Interviewer: The target is a bacterial acylphosphatase: MNAPASVRATVYGRVQGVFFRAFVEERAQQLGLRGYVRNLPSGNVEVVAEGERERVEKLVEYLKMGPPAARVSRVETTWSEYTGNYSRFRVRY

The starting antibody Fv, with heavy (H:) and light (L:) chains each numbered sequentially, is: VH: EVQLVQSGAEVKKPGESLKISCKGSGYTFTKEAIGWVRQMPGKGLEWMGIILPQFDETRYSPSFQGQVTISADKSISTAYLQWSSLKASDTAMYYCARISGDGDVDVTFEYWGQGTLVTVSS VL: QSVLTQPPSVSGAPGQRVTISCTGSSSNNIGGSYVHWYQQLPGTAPKLLIYGNNKRPSGVPDRFSGSKSGTSASLAITGLQSEDEADYYCQSFDNNSDIIVFGGGTKLTVL

Modelled complex:
């Protein structure tokens, strides 16, 4: 794995009840990333993704776009050291 | 002001292809998602799928995945619903509807087209 | 088949109040999502009637109201008029399966 990275992203906007978690799971799996996506009680979405930095960065760009019904207003990211703690990418409830 | 105008009624035979249209006006077409909804004769509403025209980003209902193709032509503000091979069971009214622009709730169909009746029979 | 349950029909006399229920299943519910309501007059397209559980779009009279509690939602119509005779559908987003779901519809008859 080249240039391993980890990101925690918080996605703001109309992002729950709009296919957002399925959208993220599909893209993250296509990118070979590991981690999770979940709905937050605040109405936001949290994404944790690990893998090659370039691929994690591409996922963050997908978060800014969102699926058809979503309206993403802001994506906040915190980058950290790759942990290796995830075996796959899953929606977390 | 917002209008969705659908193409006219169709009478087709099983096995034929068909593409019906939904033209949006009175808003920025590329910025709002359009959904397709089927209503079989005497039955309720069924969501088929949704498209965001700006990116050709689509999401299909599991019941319709692989059964239809949803697309859009941004240059003429038009969304499409297409079958490669119609079945008699495709006989229904088909509506397009625009997703609400307001960000405070989830998926809501705010504006509806007038419907396109598709009849498939021998 | 709809995953949201509505009574097939309801009726009322002019001037009266009727309610239409919309209930999620025990294995799939509408908790944590909004419920929206559509009116479909005979021979016409559906029209958004109530959104976000209880909000009315511009032009919808205040005699139409919506509410939601847990896995059940309700549309209330007071001062019933003959033009209210229509089919009514609830709709939600199922966060467990990521699908848009309509109720089976309720035919309202004004007596």
């Amino acid at each position: 794995m080249n240039a391993p990275a980890s990101v925690r992203a918080t996605v703001y906007g109309r992002v729950q009840g709009v296919f957002f978690r399925a959208f993220v799971e599909e893209r993250a799996q296509q990118l070979g990333l590991r981690g999770y996506v979940r709905n937050l009680p605040s109405g936001n979405v949290e994404v944790v993704a690990e893998g090659e930095r370039e691929r994690v960065e591409k996922l963050v760009e997908y978060l800014k776009m969102g699926p058809p019904a979503a309206r993403v207003s802001r994506v906040e990211t915190t980058w950290s050291e790759y942990t290796g703690n995830y075996s796959r990418f899953r929606v977390r409830y | 002001e917002v209008q969705l105008v659908q193409s006219g009624a169709e009478v087709k035979k099983p096995g034929e292809s068909l593409k019906i249209s939904c033209k949006g006006s009175g808003y920025t077409f590329t910025k709002e998602a359009i959904g397709w909804v089927r209503q079989m004769p005497g039955k309720g509403l069924e969501w088929m799928g949704i498209i965001l025209p700006q990116f050709d980003e689509t999401r299909y209902s599991p019941s319709f995945q692989g059964q239809v193709t949803i697309s859009a032509d941004k240059s003429i503000s038009t969304a499409y619903l297409q079958w490669s091979s119609l079945k008699a069971s495709d006989t229904a009214m088909y509506y397009c509807a625009r997703i609400s622009g307001d960000g405070d709730v989830d998926v809501t169909f705010e504006y509806w087209g007038q419907g396109t009746l598709v009849t498939v029979s021998s | 088949q709809s995953v949201l349950t509505q009574p097939p029909s309801v009726s009322g006399a002019p001037g009266q109040r009727v309610t239409i229920s919309c209930t999620g299943s025990s294995s799939n519910n509408i908790g944590g999502s909004y419920v929206h309501w559509y009116q479909q007059l005979p021979g016409t397209a559906p029209k958004l009637l109530i959104y976000g559980n209880n909000k009315r779009p511009s032009g919808v009279p205040d005699r139409f109201s919506g509410s939601k509690s847990g896995t059940s939602a309700s549309l209330a119509i007071t001062g019933l008029q003959s033009e209210d005779e229509a089919d009514y559908y609830c709709q939600s987003f199922d966060n467990n399966s990521d699908i848009i779901v309509f109720g089976g519809g309720t035919k309202l008859t004004v007596l």

Designer: However plausible, the structures and binding effects described here are computed, not measured.

Interviewer: How does the first variant fare, with isoleucine in place of H:Ala33, leucine in place of H:Phe55 and asparagine in place of H:Gly101?

Designer: Predicted affinity is lower than for the starting design. The leucine lies against target Arg27, whereas the phenylalanine rests on target Met65. The isoleucine loses a faint contact with target Pro68, and the asparagine keeps the backbone hydrogen bond to target Arg71. Losing the aromatic ring may matter, but no mutation is isolated.

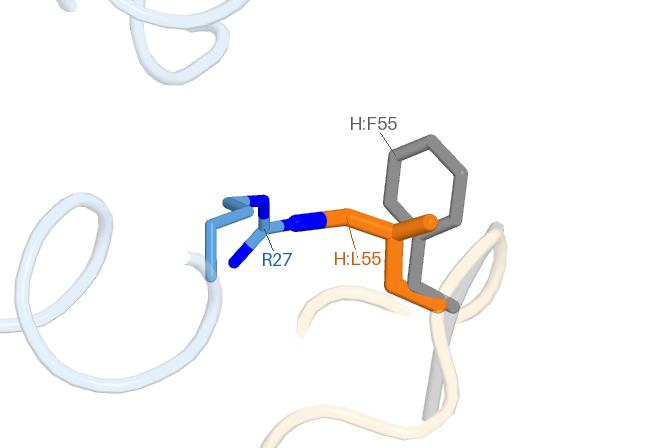
Leucine (orange) in place of H:Phe55 (gray), with target Arg27 (blue). In every panel, a dashed line is a polar contact in that particular model; only those that persist from model to model count as bonds in the text.

Interviewer: What about tyrosine in place of both H:Glu32 and L:Phe93?

Designer: Predicted affinity increases, making this the current lead. In CDR-L3, L:Tyr93 still covers target Gly17 and Phe19, and its hydroxyl adds a hydrogen bond to the latter's backbone. H:Tyr32 grazes target Pro68, where the glutamate has no stable contact, and L:Tyr34 now engages target Arg14. Either mutation could be responsible, and both carry forward.

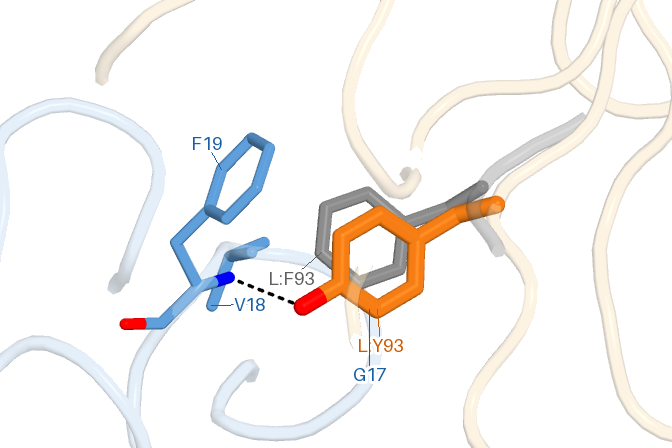
Tyrosine in place of L:Phe93, with target Gly17, Val18 and Phe19.

Interviewer: And serine in place of H:Ala33?

Designer: Predicted affinity is much lower. This CDR-H1 alanine only brushes target Pro68, yet the variant has no reliable bound structure. Perhaps a hydroxyl is poorly accommodated there, but so faint a contact doesn't explain the drop.

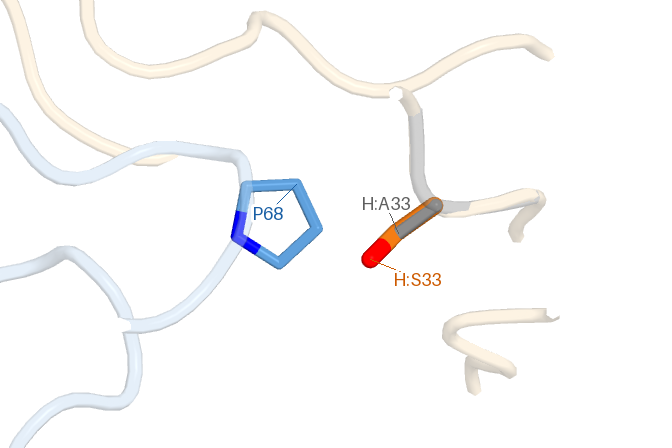
Serine in place of H:Ala33, overlaid on the earlier pose beside target Pro68.

Interviewer: What comes of glutamate in place of H:Asp104 with tryptophan in place of L:Tyr93?

Designer: It is far inferior by the score, and its placement is uncertain. In the current lead, the H:Asp104 backbone bonds to target Arg14, and L:Tyr93 to the backbone of target Phe19. Tryptophan is bulkier and lacks the hydroxyl, though the longer acid could also be at fault.

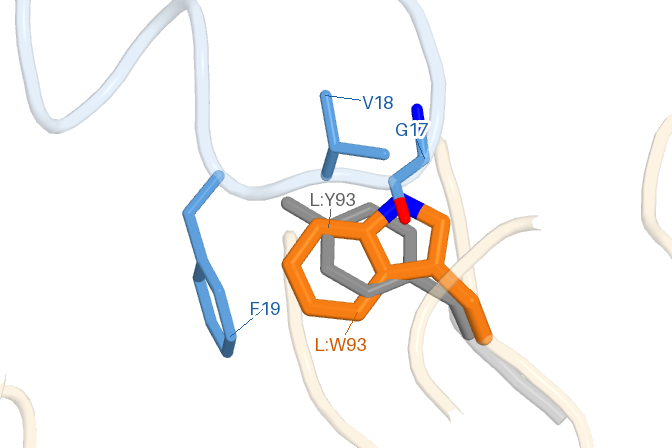
Tryptophan in place of L:Tyr93, with target Gly17, Val18 and Phe19.

Interviewer: How about glutamate in place of L:Tyr34 and tryptophan in place of L:Asn96?

Designer: Predicted affinity decreases sharply. The CDR-L1 tyrosine that leans on and hydrogen-bonds to target Arg14 is gone, and a large ring replaces an asparagine that skims target Tyr93. An acid near arginine sounds reasonable, but without a dependable structure, neither mutation can be judged separately.

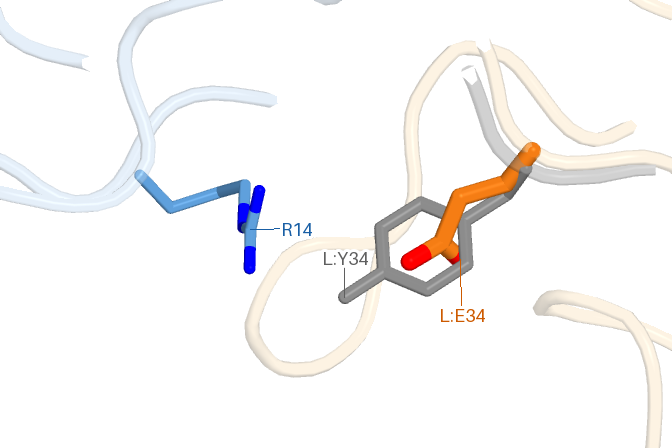
Glutamate in place of L:Tyr34, overlaid on the earlier pose beside target Arg14.

Interviewer: Take serine in place of H:Gly103, phenylalanine in place of L:Tyr93 and aspartate in place of L:Asn95.

Designer: Predicted affinity is far lower, with no settled binding mode. In the current lead, H:Gly103 lightly meets target Arg14 and Arg71, while L:Tyr93 and L:Asn95 bond to the target backbone at Phe19 and Gly17. Both light-chain mutations remove hydrogen-bond donors, which may contribute.

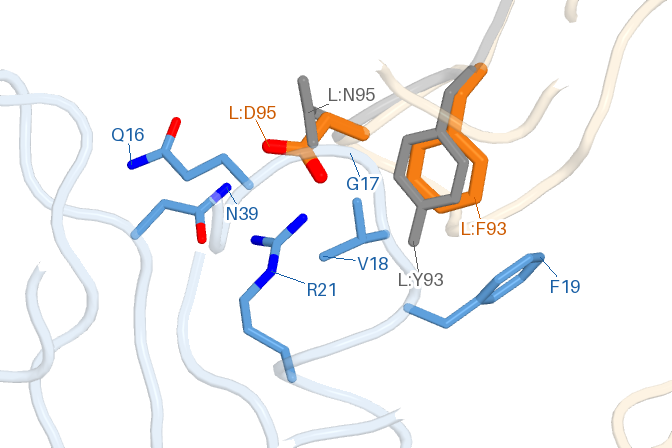
Aspartate in place of L:Asn95 and phenylalanine in place of L:Tyr93, with target Gly17, Phe19 and Arg21.

Interviewer: What happens with serine in place of H:Asp106, isoleucine in place of H:Val107 and phenylalanine in place of L:Ser97?

Designer: There is a large decrease in predicted affinity, and the new contacts can't be trusted. In the current lead, H:Asp106 rests on target Gly17, and H:Val107 pairs backbones with that glycine while nestling against target Val18 and Phe19. L:Ser97 hardly reaches target Tyr93. Added bulk may disturb this close fit.

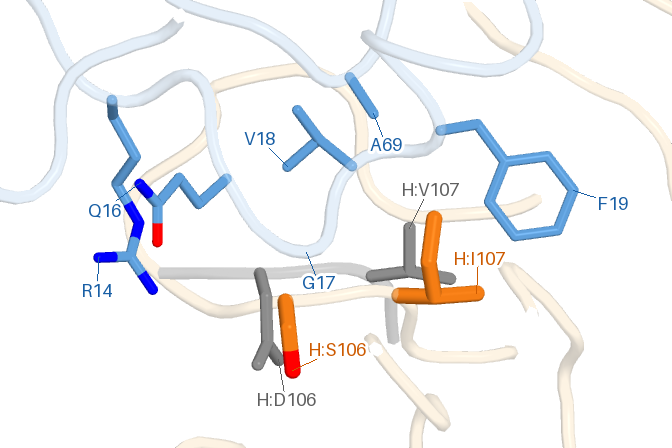
Isoleucine in place of H:Val107 and serine in place of H:Asp106, with target Gly17, Val18 and Phe19.

Interviewer: And phenylalanine in place of H:Leu52, with histidine in place of L:Tyr93?

Designer: By the score it is far inferior, and no convincing complex emerges. Phenylalanine might crowd target Pro68, where the CDR-H2 leucine sits, while histidine may be too short to reproduce tyrosine's bond to target Phe19.

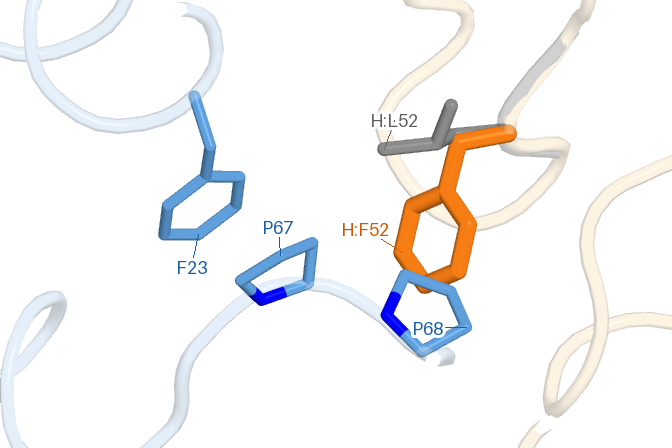
Phenylalanine in place of H:Leu52, overlaid on the earlier pose with target Phe23, Pro67 and Pro68.

Interviewer: What does phenylalanine in place of H:Glu57 do?

Designer: Predicted affinity is higher, and this becomes the current lead. The CDR-H2 glutamate forms a salt bridge with target Arg27 but also presses against the like-charged Glu26. Phenylalanine instead lies along the target helix at Ala22, Phe23 and Glu26. Relieving repulsion and covering nonpolar surface probably outweigh the lost bridge. Elsewhere, the H:Phe55 backbone picks up target Arg27, and the H:Gly103 backbone bonds to target Arg14 as L:Tyr34 comes away from it.

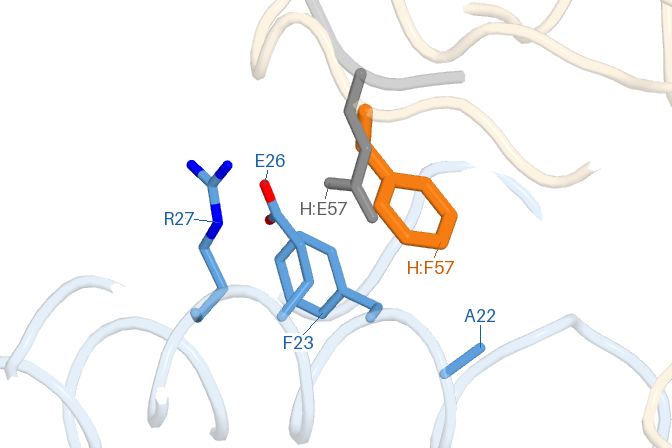
Phenylalanine in place of H:Glu57, with target Ala22, Phe23, Glu26 and Arg27.

Interviewer: Consider proline in place of H:Gly103, glycine in place of H:Val107 and glutamate in place of L:Lys55.

Designer: Predicted affinity decreases greatly, leaving the complex ill defined. Proline constrains a CDR-H3 backbone that bonds to target Arg14, and glycine removes the side chain covering target Val18 and Phe19. These seem likelier causes than the change at L:Lys55, which has no lasting target contact.

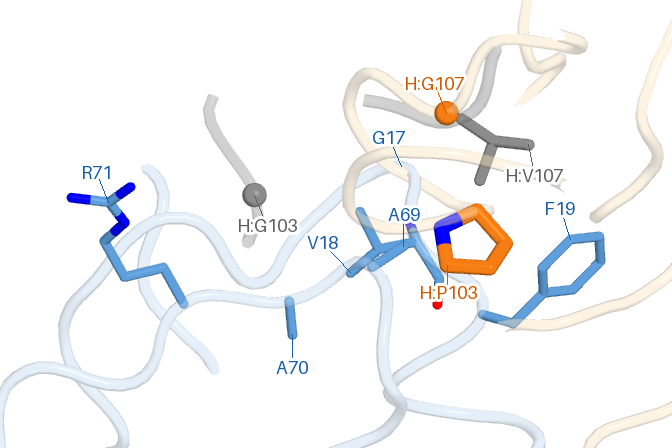
Proline in place of H:Gly103 and glycine in place of H:Val107, overlaid on the earlier pose with target Val18, Phe19 and Arg71.

Interviewer: And histidine in place of H:Gly103, alone?

Designer: Predicted affinity is essentially unchanged, so the current lead stays. Histidine gives up the backbone bond to target Arg14 and finds no stable replacement, suggesting that bond is dispensable.

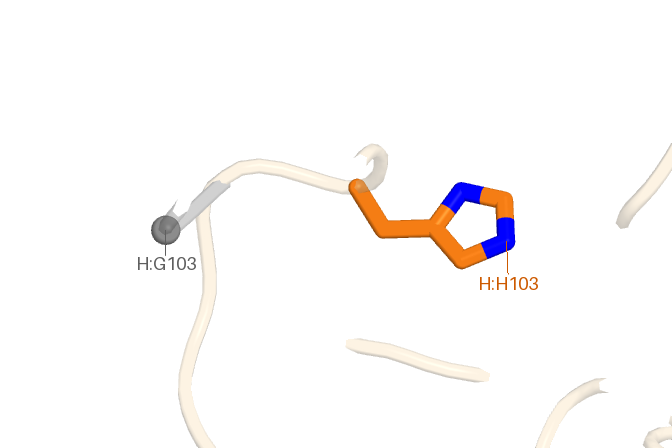
Histidine in place of H:Gly103, with the earlier binder overlaid on the new pose.

Interviewer: What about aspartate in place of H:Gly101?

Designer: Predicted affinity decreases. The glycine just skirts target Pro68 and Ala69, whereas aspartate makes a salt bridge and a backbone hydrogen bond with target Arg71. Those contacts don't explain the loss; CDR-H3 may need glycine's conformational freedom here.

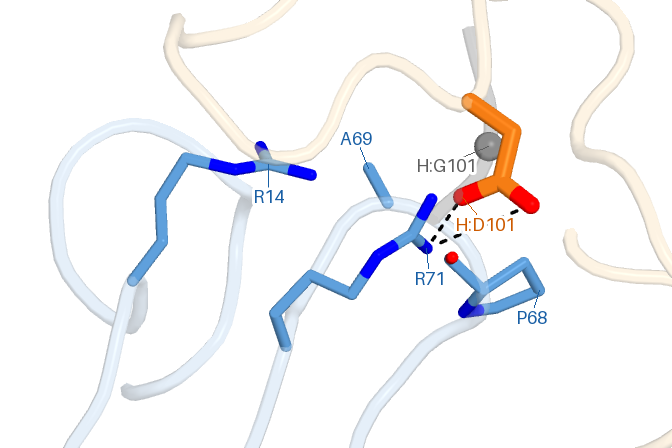
Aspartate in place of H:Gly101, with target Arg14, Pro68, Ala69 and Arg71.

Interviewer: How do valine in place of H:Phe55, tryptophan in place of H:Asp102 and aspartate in place of H:Gly103 fare?

Designer: Together they give much lower predicted affinity. Valine keeps contact with target Phe23 and Arg27 but misses Tyr62 and Met65. Tryptophan loses the backbone bond to target Arg71, although H:Asp103 forms a salt bridge with that arginine. Reduced hydrophobic coverage is a plausible contributor, consistent with the earlier H:Leu55 variant.

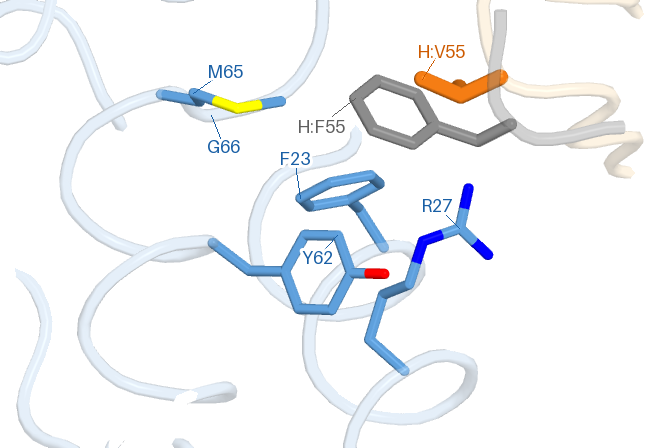
Valine in place of H:Phe55, with target Phe23, Arg27, Tyr62 and Met65.

Interviewer: Suppose there is glutamate in place of both H:Asp104 and L:Asp98, plus leucine in place of L:Tyr93.

Designer: That variant is far inferior by the score. L:Glu98 keeps the salt bridge to target Arg21 and adds bonds to the target backbone from Phe19 to Ala22. However, leucine lacks tyrosine's hydrogen bond, H:Glu104 loses its backbone bond to target Arg14, and H:Val107 lets go of target Gly17 and Val18. The new bonds apparently cannot compensate.

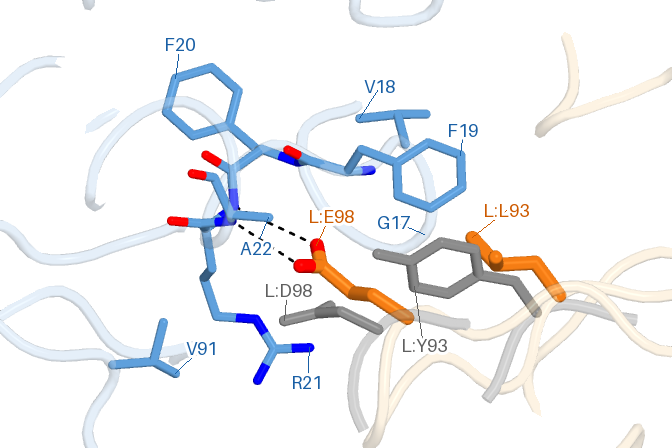
Glutamate in place of L:Asp98 and leucine in place of L:Tyr93, with target Gly17 through Ala22.

Interviewer: And isoleucine in place of H:Lys31, with histidine in place of H:Gly103?

Designer: Predicted affinity is lower. Isoleucine, like lysine, only grazes target Pro68, while histidine trades the bond to target Arg14 for a faint contact with Arg71. Since histidine alone is neutral, suspicion falls on isoleucine or the combination, though the contacts offer no clear reason.

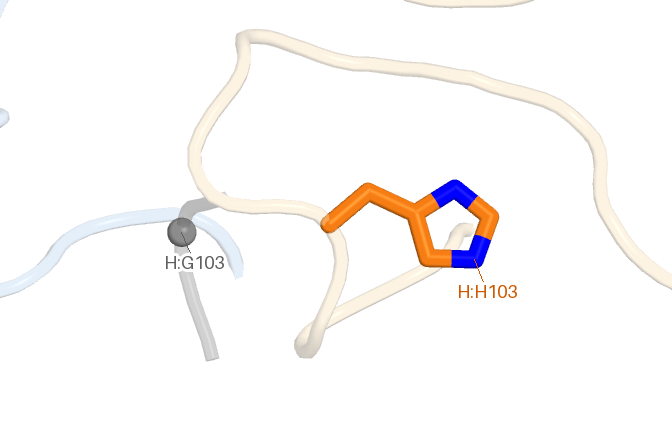
Histidine in place of H:Gly103, with the earlier binder superposed on this variant's pose.

Interviewer: What follows from serine in place of H:Asp106 and leucine in place of L:Asn96?

Designer: Predicted affinity decreases. Serine hydrogen-bonds to the backbone of target Gly17, which aspartate simply rests against, but neighbouring H:Val107 loses its hold on target Gly17 and Val18. Leucine, like asparagine, scarcely meets target Tyr93, so the disturbed valine seems the likelier explanation.

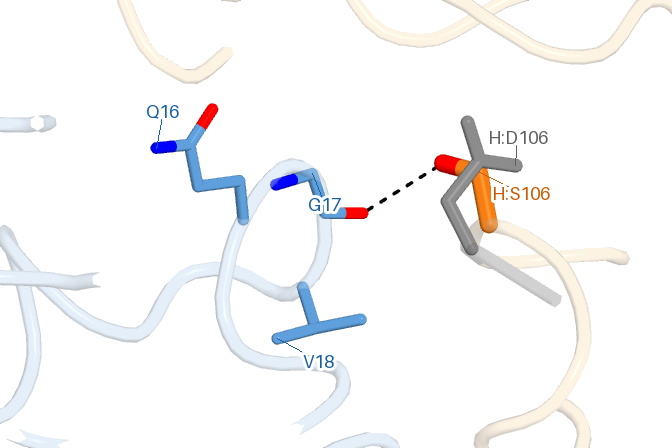
Serine in place of H:Asp106, with target Gln16, Gly17 and Val18.

Interviewer: How about glutamate in place of H:Gly103, aspartate in place of L:Asn96 and valine in place of L:Ile99?

Designer: It is inferior by the score. Glutamate retains the backbone bond to target Arg14, aspartate stays marginal at target Tyr93, and valine loses a slight touch on target Phe19. H:Asp104 releases target Arg14, while H:Gly101 and H:Asp102 gain interactions with target Arg71. These mixed changes reveal no single cause.

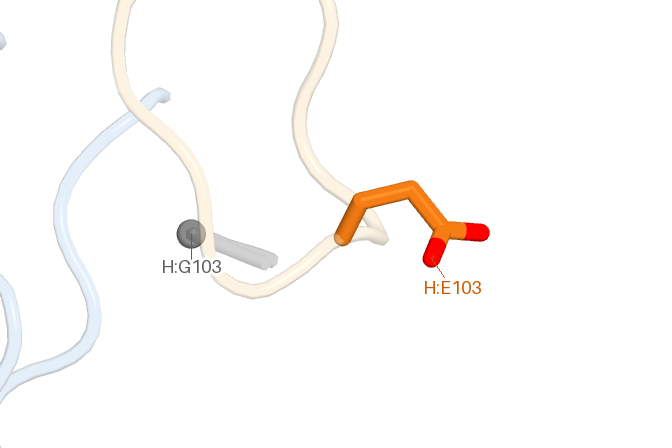
Glutamate in place of H:Gly103, with the earlier binder overlaid on the new pose.

Interviewer: What about glutamate in place of H:Gln54, aspartate in place of L:Tyr34 and serine in place of L:Asn96?

Designer: Predicted affinity increases, and all three mutations enter the current lead. L:Tyr34 has no persistent contact by this stage, whereas aspartate forms a salt bridge with target Arg14. H:Asp106 now does too, as the H:Gly103 and H:Asp104 backbones release that arginine. H:Glu54 and L:Ser96, like their predecessors, merely brush target Met65 and Tyr93. Charge pairing is the likely benefit, though it isn't isolated.

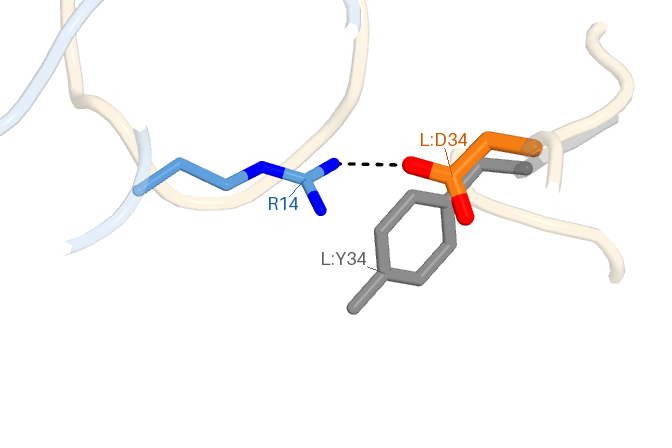
Aspartate in place of L:Tyr34, with target Arg14.

Interviewer: Which design is best overall?

Designer: The one carrying H:Tyr32, H:Glu54, H:Phe57, L:Asp34, L:Tyr93 and L:Ser96. Its predicted affinity is far higher than the starting design's, and its interface is confidently modelled. Its sequence is: VH: EVQLVQSGAEVKKPGESLKISCKGSGYTFTKYAIGWVRQMPGKGLEWMGIILPEFDFTRYSPSFQGQVTISADKSISTAYLQWSSLKASDTAMYYCARISGDGDVDVTFEYWGQGTLVTVSS VL: QSVLTQPPSVSGAPGQRVTISCTGSSSNNIGGSDVHWYQQLPGTAPKLLIYGNNKRPSGVPDRFSGSKSGTSASLAITGLQSEDEADYYCQSYDNSSDIIVFGGGTKLTVL

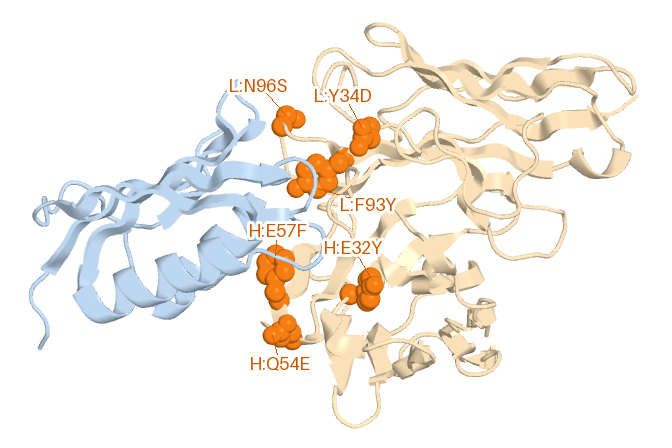
The whole final complex, with the target pale blue, the binder pale orange and side chains differing from the start as orange spheres.

Interviewer: So what does this target want from a binder?

Designer: The predictions favor enclosing target Phe19 with nonpolar side chains: H:Trp47, H:Ile50, H:Val107, L:Ile100 and the ring of L:Tyr93. That target loop is also held by hydrogen bonds from the H:Val107 backbone and the L:Tyr93 hydroxyl. On the helical surface around target Phe23, they favor H:Leu52 with aromatic rings at H:55 and H:57. They also favor aspartates at L:34 and H:106 for target Arg14, and at L:98 for target Arg21.

They argue against an acid beside target Glu26, serine at H:33 and aspartate at H:101. Variants that shrink H:Phe55, replace L:Tyr93 or dislodge H:Val107 also have lower predicted affinity, though each carries several mutations. An added salt bridge or hydrogen bond is no guarantee of a predicted gain, especially when the fit around target Gly17 to Phe19 suffers.